User: The target is the eukaryotic small ribosomal subunit protein uS10: MSAPPIKPTKTAETEGEVIHRIRITLTSRNVQAVEKVCAELKNKALDKNLKVSGPVRMPTKILKLLVRKSPCGEGTNTYDRFQMRIHKRVLDLHSPSEVVRQLTNISIDAGVDVEVIIAN

The starting nanobody is: QVQLVESGGGLVQPGGSLRLSCAASGFTFSSYNMNWYRQVPGQGLEWVTSITTGLIKIYADSVKGRFTVSRDNPKSTVSLQMNSLKPEDTGVYYCMAQGADNPYDKHWGQGTQVTVSS

Predicted complex (target, then binder):
Amino acid sequence: MSAPPIKPTKTAETEGEVIHRIRITLTSRNVQAVEKVCAELKNKALDKNLKVSGPVRMPTKILKLLVRKSPCGEGTNTYDRFQMRIHKRVLDLHSPSEVVRQLTNISIDAGVDVEVIIAN
Amino acid sequence: QVQLVESGGGLVQPGGSLRLSCAASGFTFSSYNMNWYRQVPGQGLEWVTSITTGLIKIYADSVKGRFTVSRDNPKSTVSLQMNSLKPEDTGVYYCMAQGADNPYDKHWGQGTQVTVSS
């Protein structure tokens, strides 16, 4: 009844020749780091003769935190403001999924978050 | 001897959340890209998400924004946080390790059942 857990690997791997629309999203608090990783990914994609669009700079997200200035209750309506900026870049490319695996096999600077979406 | 053991599956209502975990042993975990696949009843095996040795997270379009993959190299585990679950997410979820330098070096777990149902 239950089949062995061995999957039909041909089905999953043979689609590696299909060209997918791929979106790579990079975010970081460090603008220089995000630009460096973006450039590295773009250069690698161009070296493999892929169609690349971007990077597109998305609006910087500003996170704000208000902290009361006085722990003792005096001046209870005064606040310190803290801000953090989150920089976001988007690259679009068209590639077989196997090539994407090769592109994403890179070393990423600390503090950069990279997410890849593979569309059909 | 290589082992991948999935856990965290179960029955959950639509809109619910589950967190799957995969514990690895018998190989250098940090040198492998980690993958989640699912077997949906009546359909073939479907790739869901991957996390590379460089911590790049890759998602299928069908799960973007709902699933989050992560890995903990010191503990040799990979996790899949599944939010906003739909009945279409029902299936057996498999963890798969693939050598970063050798795409033919693959190891599969036995799977964990996830059922999303009212």
């Amino acid at each position: 009844m239950s089949a062995p857990p061995i999957k039909p690997t041909k089905t999953a791997e043979t689609e590696g020749e299909v060209i997918h629309r791929i979106r790579i999203t990079l975010t970081s608090r460090n603008v220089q780091a995000v630009e460096k990783v973006c450039a590295e990914l773009k250069n690698k994609a161009l070296d493999k003769n892929l169609k690349v669009s971007g990077p597109v700079r998305m609006p910087t997200k500003i996170l704000k935190l208000l902290v009361r200035k006085s722990p003792c209750g005096e001046g209870t309506n005064t606040y310190d403001r803290f801000q953090m900026r989150i920089h976001k870049r988007v690259l679009d490319l068209h590639s077989p999924s196997e090539v994407v695996r090769q592109l994403t096999n890179i070393s990423i600077d600390a503090g950069v978050d990279v997410e890849v979406i593979i569309a059909n | 001897q290589v082992q991948l053991v999935e856990s965290g599956g179960g029955l959950v209502q639509p809109g619910g959340s589950l967190r799957l975990s995969c514990a690895a042993s018998g190989f250098t975990f940090s040198s492998y890209n980690m993958n989640w696949y699912r077997q949906v009843p009546g359909q073939g095996l479907e790739w869901v998400t991957s996390i590379t040795t460089g911590l790049i997270k890759i998602y299928a379009d069908s799960v973007k924004g709902r699933f989050t993959v992560s890995r903990d190299n010191p503990k040799s585990t990979v996790s899949l946080q599944m939010n906003s679950l739909k009945p279409e997410d029902t299936g057996v979820y498999y963890c798969m390790a693939q050598g970063a330098d050798n795409p033919y070096d693959k190891h599969w777990g036995q799977g964990t059942q996830v059922t999303v149902s009212s």

Where do they meet?

Advisor: Numbering runs sequentially along each chain. The binder's CDR2 lies along a target strand, with K57, Y59 and framework D61 making backbone hydrogen bonds to target V114, V116 and I118. Binder I56 and I58 reach a neighboring target helix at T104. All structures and binding outcomes here are computed, not measured.

User: Binder I58 rests against target T104, V116 and I118. What does I58M do?

Advisor: It ranks about level, so the parent sequence stays. Methionine keeps target T104 and V116 and trades I118 for R101, which binder W47 now touches too. One hydrophobic side chain seems to substitute for another.

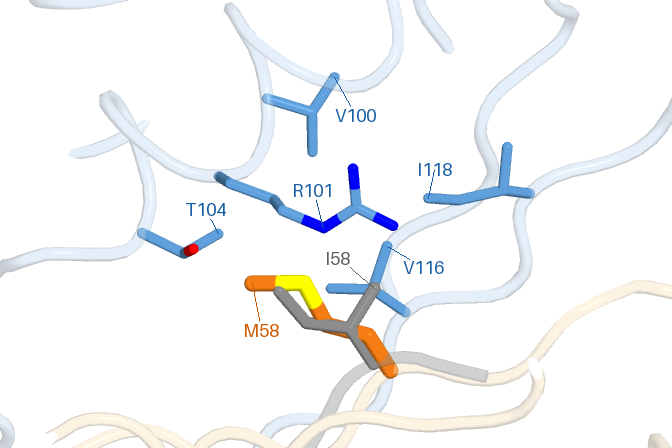
Binder I58M near target R101, T104, V116 and I118, with the old side chain gray, the new one orange and target residues blue. Only one of the repeated predictions is pictured each time, with dashes for its possible hydrogen bonds; only those that persist from model to model count as bonds in the text.

User: L55 in CDR2 only grazes target V114. What about L55A?

Advisor: The variant is predicted to bind worse and is dropped. It has no reliable modeled placement, and such a faint original contact does not explain the loss.

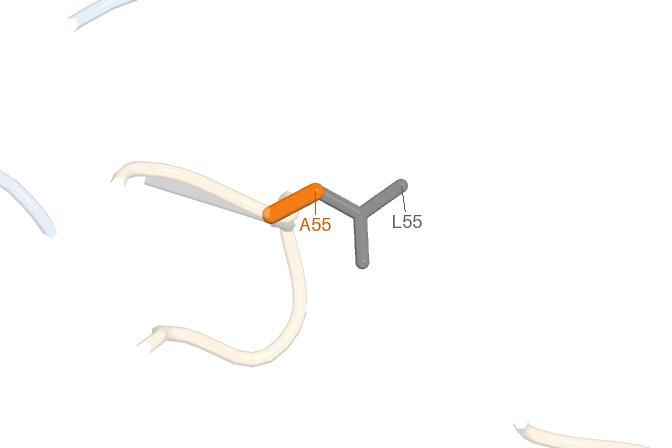
Binder L55A, with no target residue near enough to draw.

User: Suppose I58Q, at the position touching target T104, V116 and I118, comes with D101E in CDR3, where aspartate brushes target N105.

Advisor: The calculation strongly disfavors the pair and finds no dependable binding arrangement. A polar amide may suit the hydrophobic patch poorly, but neither mutation is tested alone.

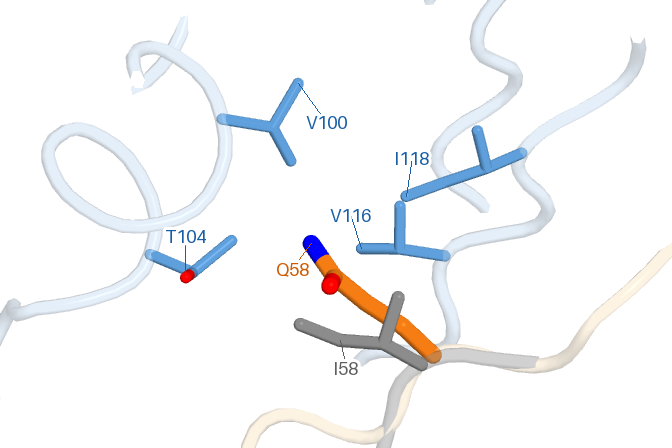
Binder I58Q laid onto the parent's pose, near target V100, T104, V116 and I118.

User: And I58Q with A100T? Binder A100, in CDR3, hydrogen bonds through its backbone to target N105.

Advisor: This pair ranks far lower, again without a trustworthy pose, and neither pair is kept. Their shared glutamine is the natural suspect, though the accompanying mutations could contribute.

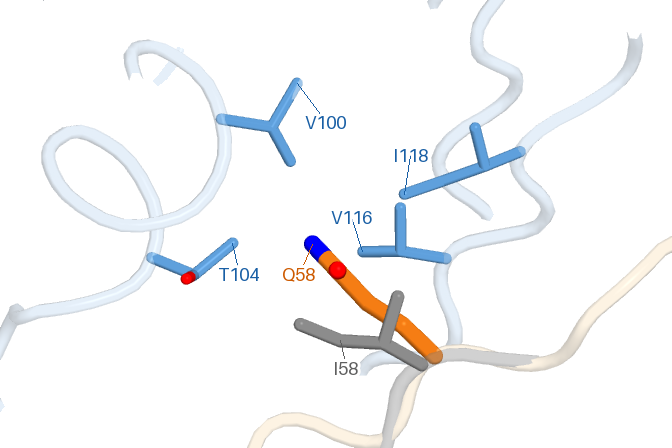
Binder I58Q from this pair, superimposed on the parent's pose beside target V100, T104, V116 and I118.

User: K57 pairs its backbone with target V114 and V116. How does K57N fare?

Advisor: It is much less likely to bind, by the model, which cannot place it confidently. Lysine stays. Asparagine has the same backbone groups, but it is shorter, uncharged and less inclined to form strands, any of which might matter beside this acidic target strand.

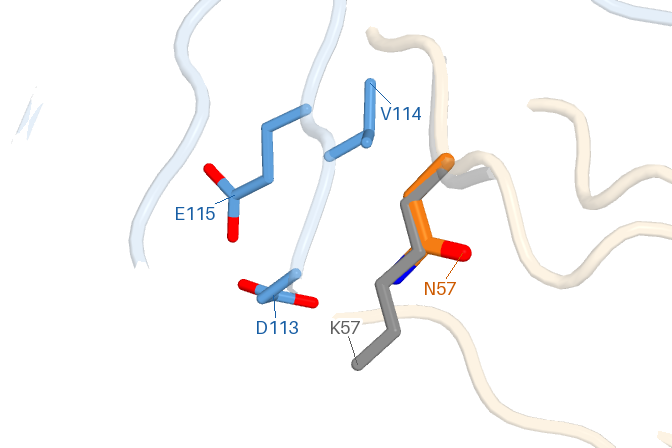
Binder K57N laid onto the parent's pose, near target D113, V114 and E115.

User: What if I58, against target T104, V116 and I118, becomes leucine?

Advisor: I58L is predicted to bind better and becomes the parent sequence. Leucine retains target T104 and V116 but loses I118. Its branching may fit more comfortably between helix and strand, though the contacts alone do not explain the gain.

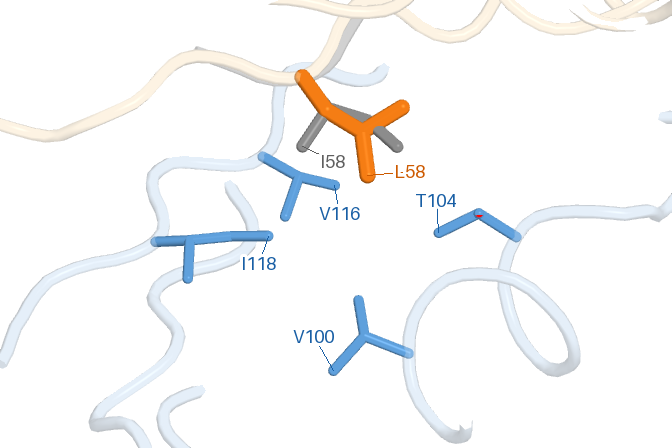
Binder I58L among target V100, T104, V116 and I118.

User: In CDR2, T52 touches target T104, and L58 touches T104 and V116. What do T52A and L58P do together?

Advisor: They are computed to be highly unfavorable, yield no convincing pose, and are discarded. Proline could distort the binder strand that pairs with the target, while alanine offers less packing surface. Their effects cannot be separated.

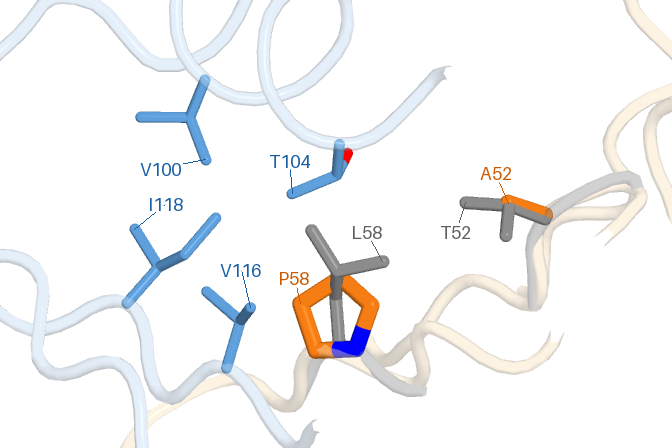
Binder L58P and T52A laid onto the parent's pose, near target V100, T104, V116 and I118.

User: I56 nestles among target T104, I106, I108 and V114. What happens with I56V?

Advisor: The ranking is essentially unchanged, and isoleucine stays. Valine loses target I106 but holds the other three, while binder W108 gains a hydrogen bond to the backbone of target P8. Like isoleucine, valine branches at the beta carbon, which may preserve the fit.

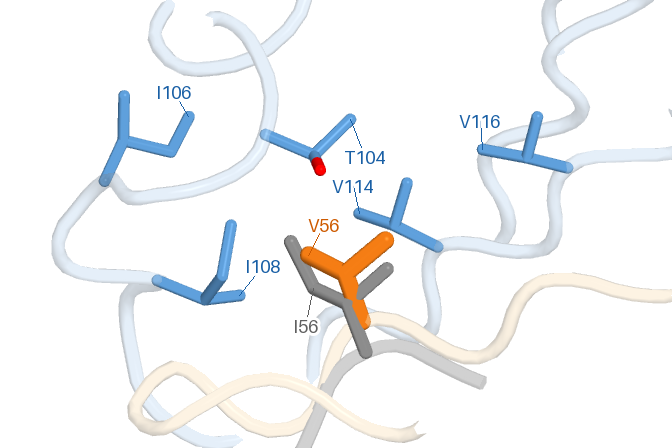
Binder I56V beside target T104, I106, I108, V114 and V116.

User: In this parent sequence, K57 makes a backbone bond with target V116. How about K57H?

Advisor: Predicted binding is far worse, with no secure placement, so it is set aside. Histidine, like asparagine, lacks lysine's reach and dependable positive charge, suggesting that the side chain matters despite the backbone contact.

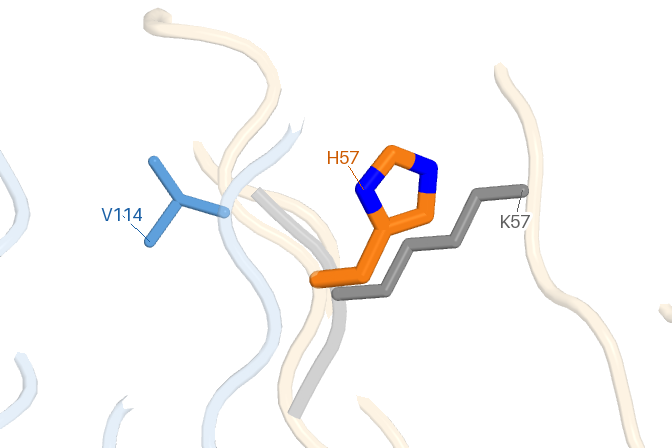
Binder K57H next to target V114.

User: S31 in CDR1 has no stable target contact, and Q98 in CDR3 hydrogen bonds to target R101. What about S31K with Q98E?

Advisor: The calculation favors this variant, and both mutations enter the parent sequence. Binder E98 forms a salt bridge with target R101, while K31 still has no lasting contact. The charge pairing is a plausible cause, but neither mutation is isolated.

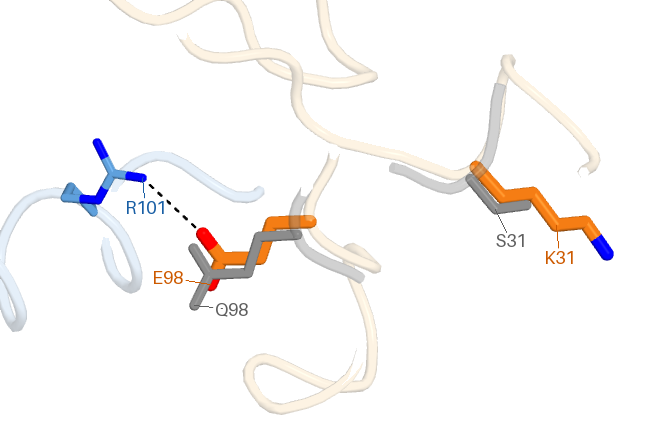
Binder Q98E and S31K, with target R101.

User: Y59 in CDR2 lies against target E115 and I117, and its backbone bonds to V116 and I118. What does Y59H do?

Advisor: It ranks lower and is not kept. Histidine preserves the backbone bonds and target I117 but loses E115, and binder L58 loses target T104. The smaller ring probably covers the strand less well.

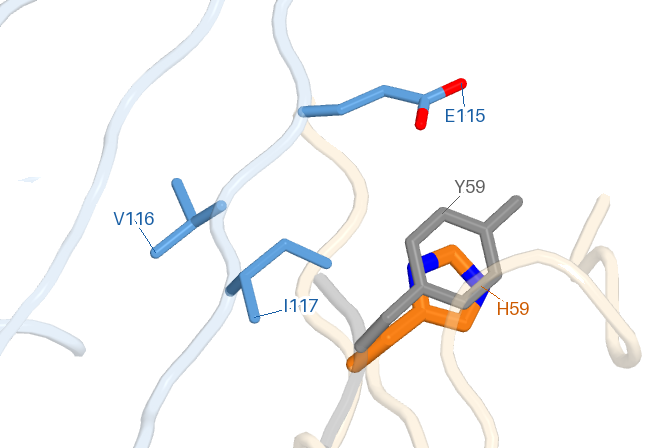
Binder Y59H beside target E115, V116 and I117.

User: How does I56F fare in the pocket where isoleucine meets target T104, I106, I108 and V114?

Advisor: It is predicted to bind much worse, so isoleucine remains. Phenylalanine keeps all those contacts and adds target L41, but binder A100 loses its backbone bond to target N105. The bulky ring may shift the binder, so an extra contact need not mean a better fit.

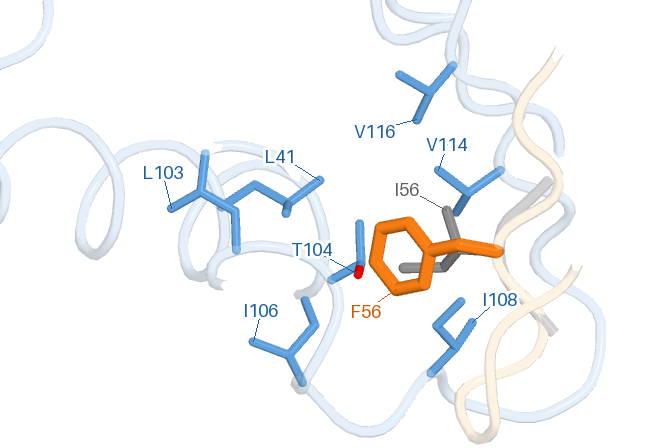
Binder I56F among target L41, L103, T104, I106, I108, V114 and V116.

User: N35 in CDR1 makes no consistent contact with the target. What about N35E?

Advisor: The calculation is indifferent, and the parent sequence stands. Glutamate forms a salt bridge with target R101, but the parent's E98 already pairs with that arginine, so a second acid may add little.

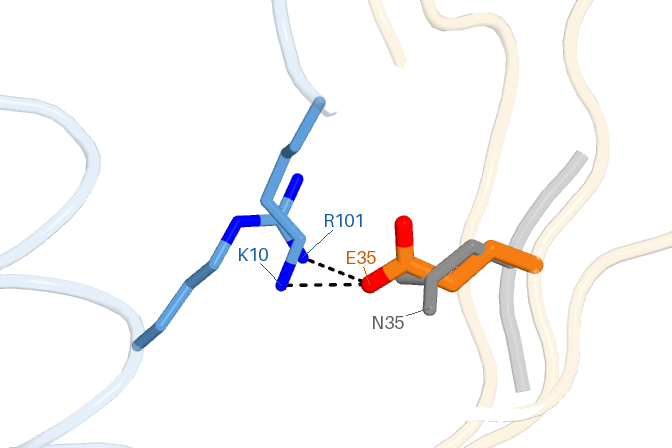
Binder N35E near target K10 and R101.

User: And I56L, replacing the isoleucine against target T104, I106, I108 and V114?

Advisor: It ranks far lower, lacks a credible pose, and is dropped. Leucine matches isoleucine in size but branches farther from the backbone. With valine tolerated and phenylalanine disfavored, this pocket appears to prefer beta branching.

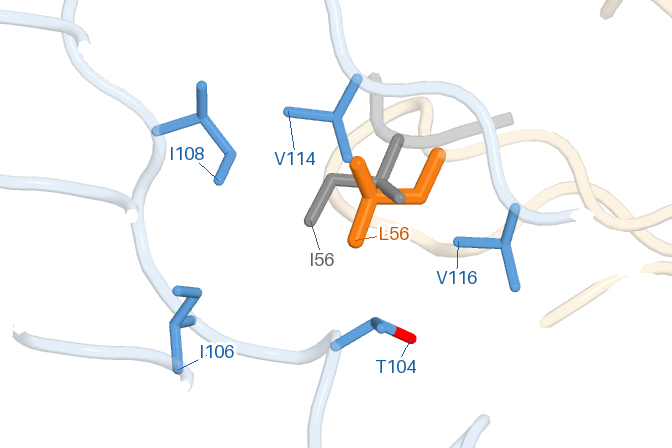
Binder I56L with target T104, I106, I108, V114 and V116.

User: Tyrosine at binder position 59 covers target E115 and I117. What does Y59W do?

Advisor: The mutation is computed to be strongly unfavorable and is left out. The backbone bonds and target E115 contact survive, but I117 is lost, as is binder L58's contact with target T104. The larger ring presumably sits differently on the strand.

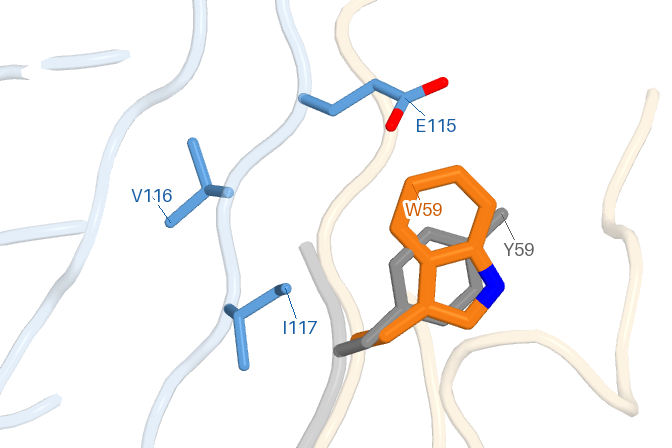
Binder Y59W beside target E115, V116 and I117.

User: What about Y59S, at that same position over target E115 and I117?

Advisor: By the model it is far less likely to bind, and tyrosine stays. Serine keeps the backbone bonds but touches neither residue, and binder L58 again loses target T104. Tyrosine's ability to span both target side chains seems important.

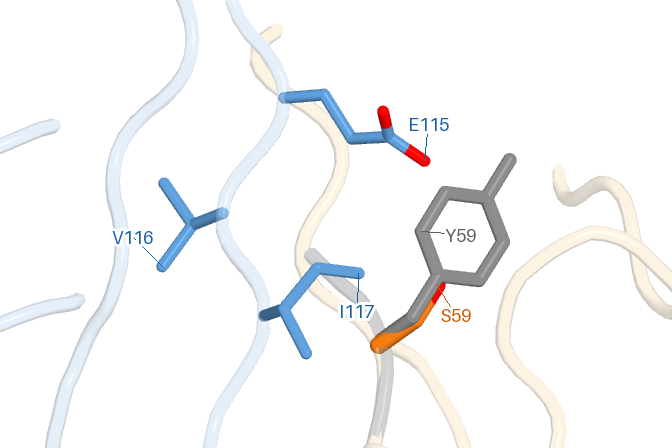
Binder Y59S beside target E115, V116 and I117.

User: K57 here has backbone bonds to target V114 and V116. What does K57R do?

Advisor: It is predicted to bind better and becomes the parent sequence. Arginine keeps both backbone bonds and adds a salt bridge with target D113. A long, positive side chain appears to suit this spot, consistent with the asparagine and histidine results.

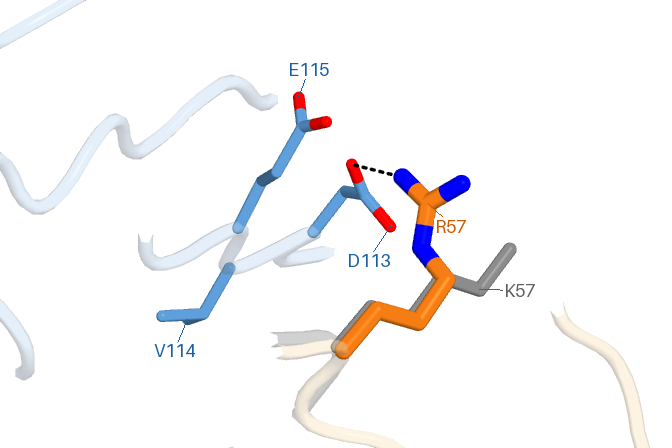
Binder K57R near target D113, V114 and E115.

User: Which design ranks highest overall?

Advisor: The one carrying S31K, K57R, I58L and Q98E: QVQLVESGGGLVQPGGSLRLSCAASGFTFSKYNMNWYRQVPGQGLEWVTSITTGLIRLYADSVKGRFTVSRDNPKSTVSLQMNSLKPEDTGVYYCMAEGADNPYDKHWGQGTQVTVSS

It is predicted to bind far better than the starting nanobody, with moderate confidence in the modeled interface.

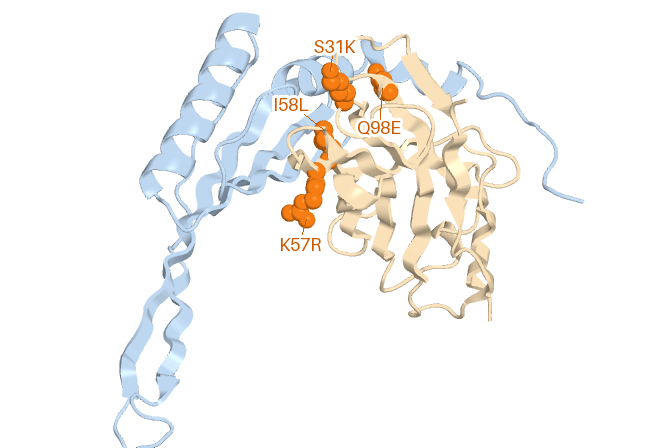
The whole final complex, with the target pale blue, the binder pale orange and side chains differing from the start as orange spheres.

User: What does this target want from a binder?

Advisor: The predictions favor backbone pairing with target V114, V116 and I118 through binder positions 57, 59 and 61, supported by well-fitted side chains. They prefer isoleucine or valine at 56 against target T104, I108 and V114, arginine at 57 for D113, leucine at 58 against V116, and tyrosine at 59 across E115 and I117. Binder W47, K64 and W108 add contacts with target I118, I117 and P8, respectively.

An acid at binder 98 may help, although it arrives together with K31 and its bridge to target R101 is not among the final model's contacts. A further acid at 35 brings no predicted gain.

The calculations argue against alanine at 55, leucine or phenylalanine at 56, asparagine or histidine at 57, and histidine, tryptophan or serine at 59. Glutamine and proline at 58 also look risky, though both appear only alongside other mutations.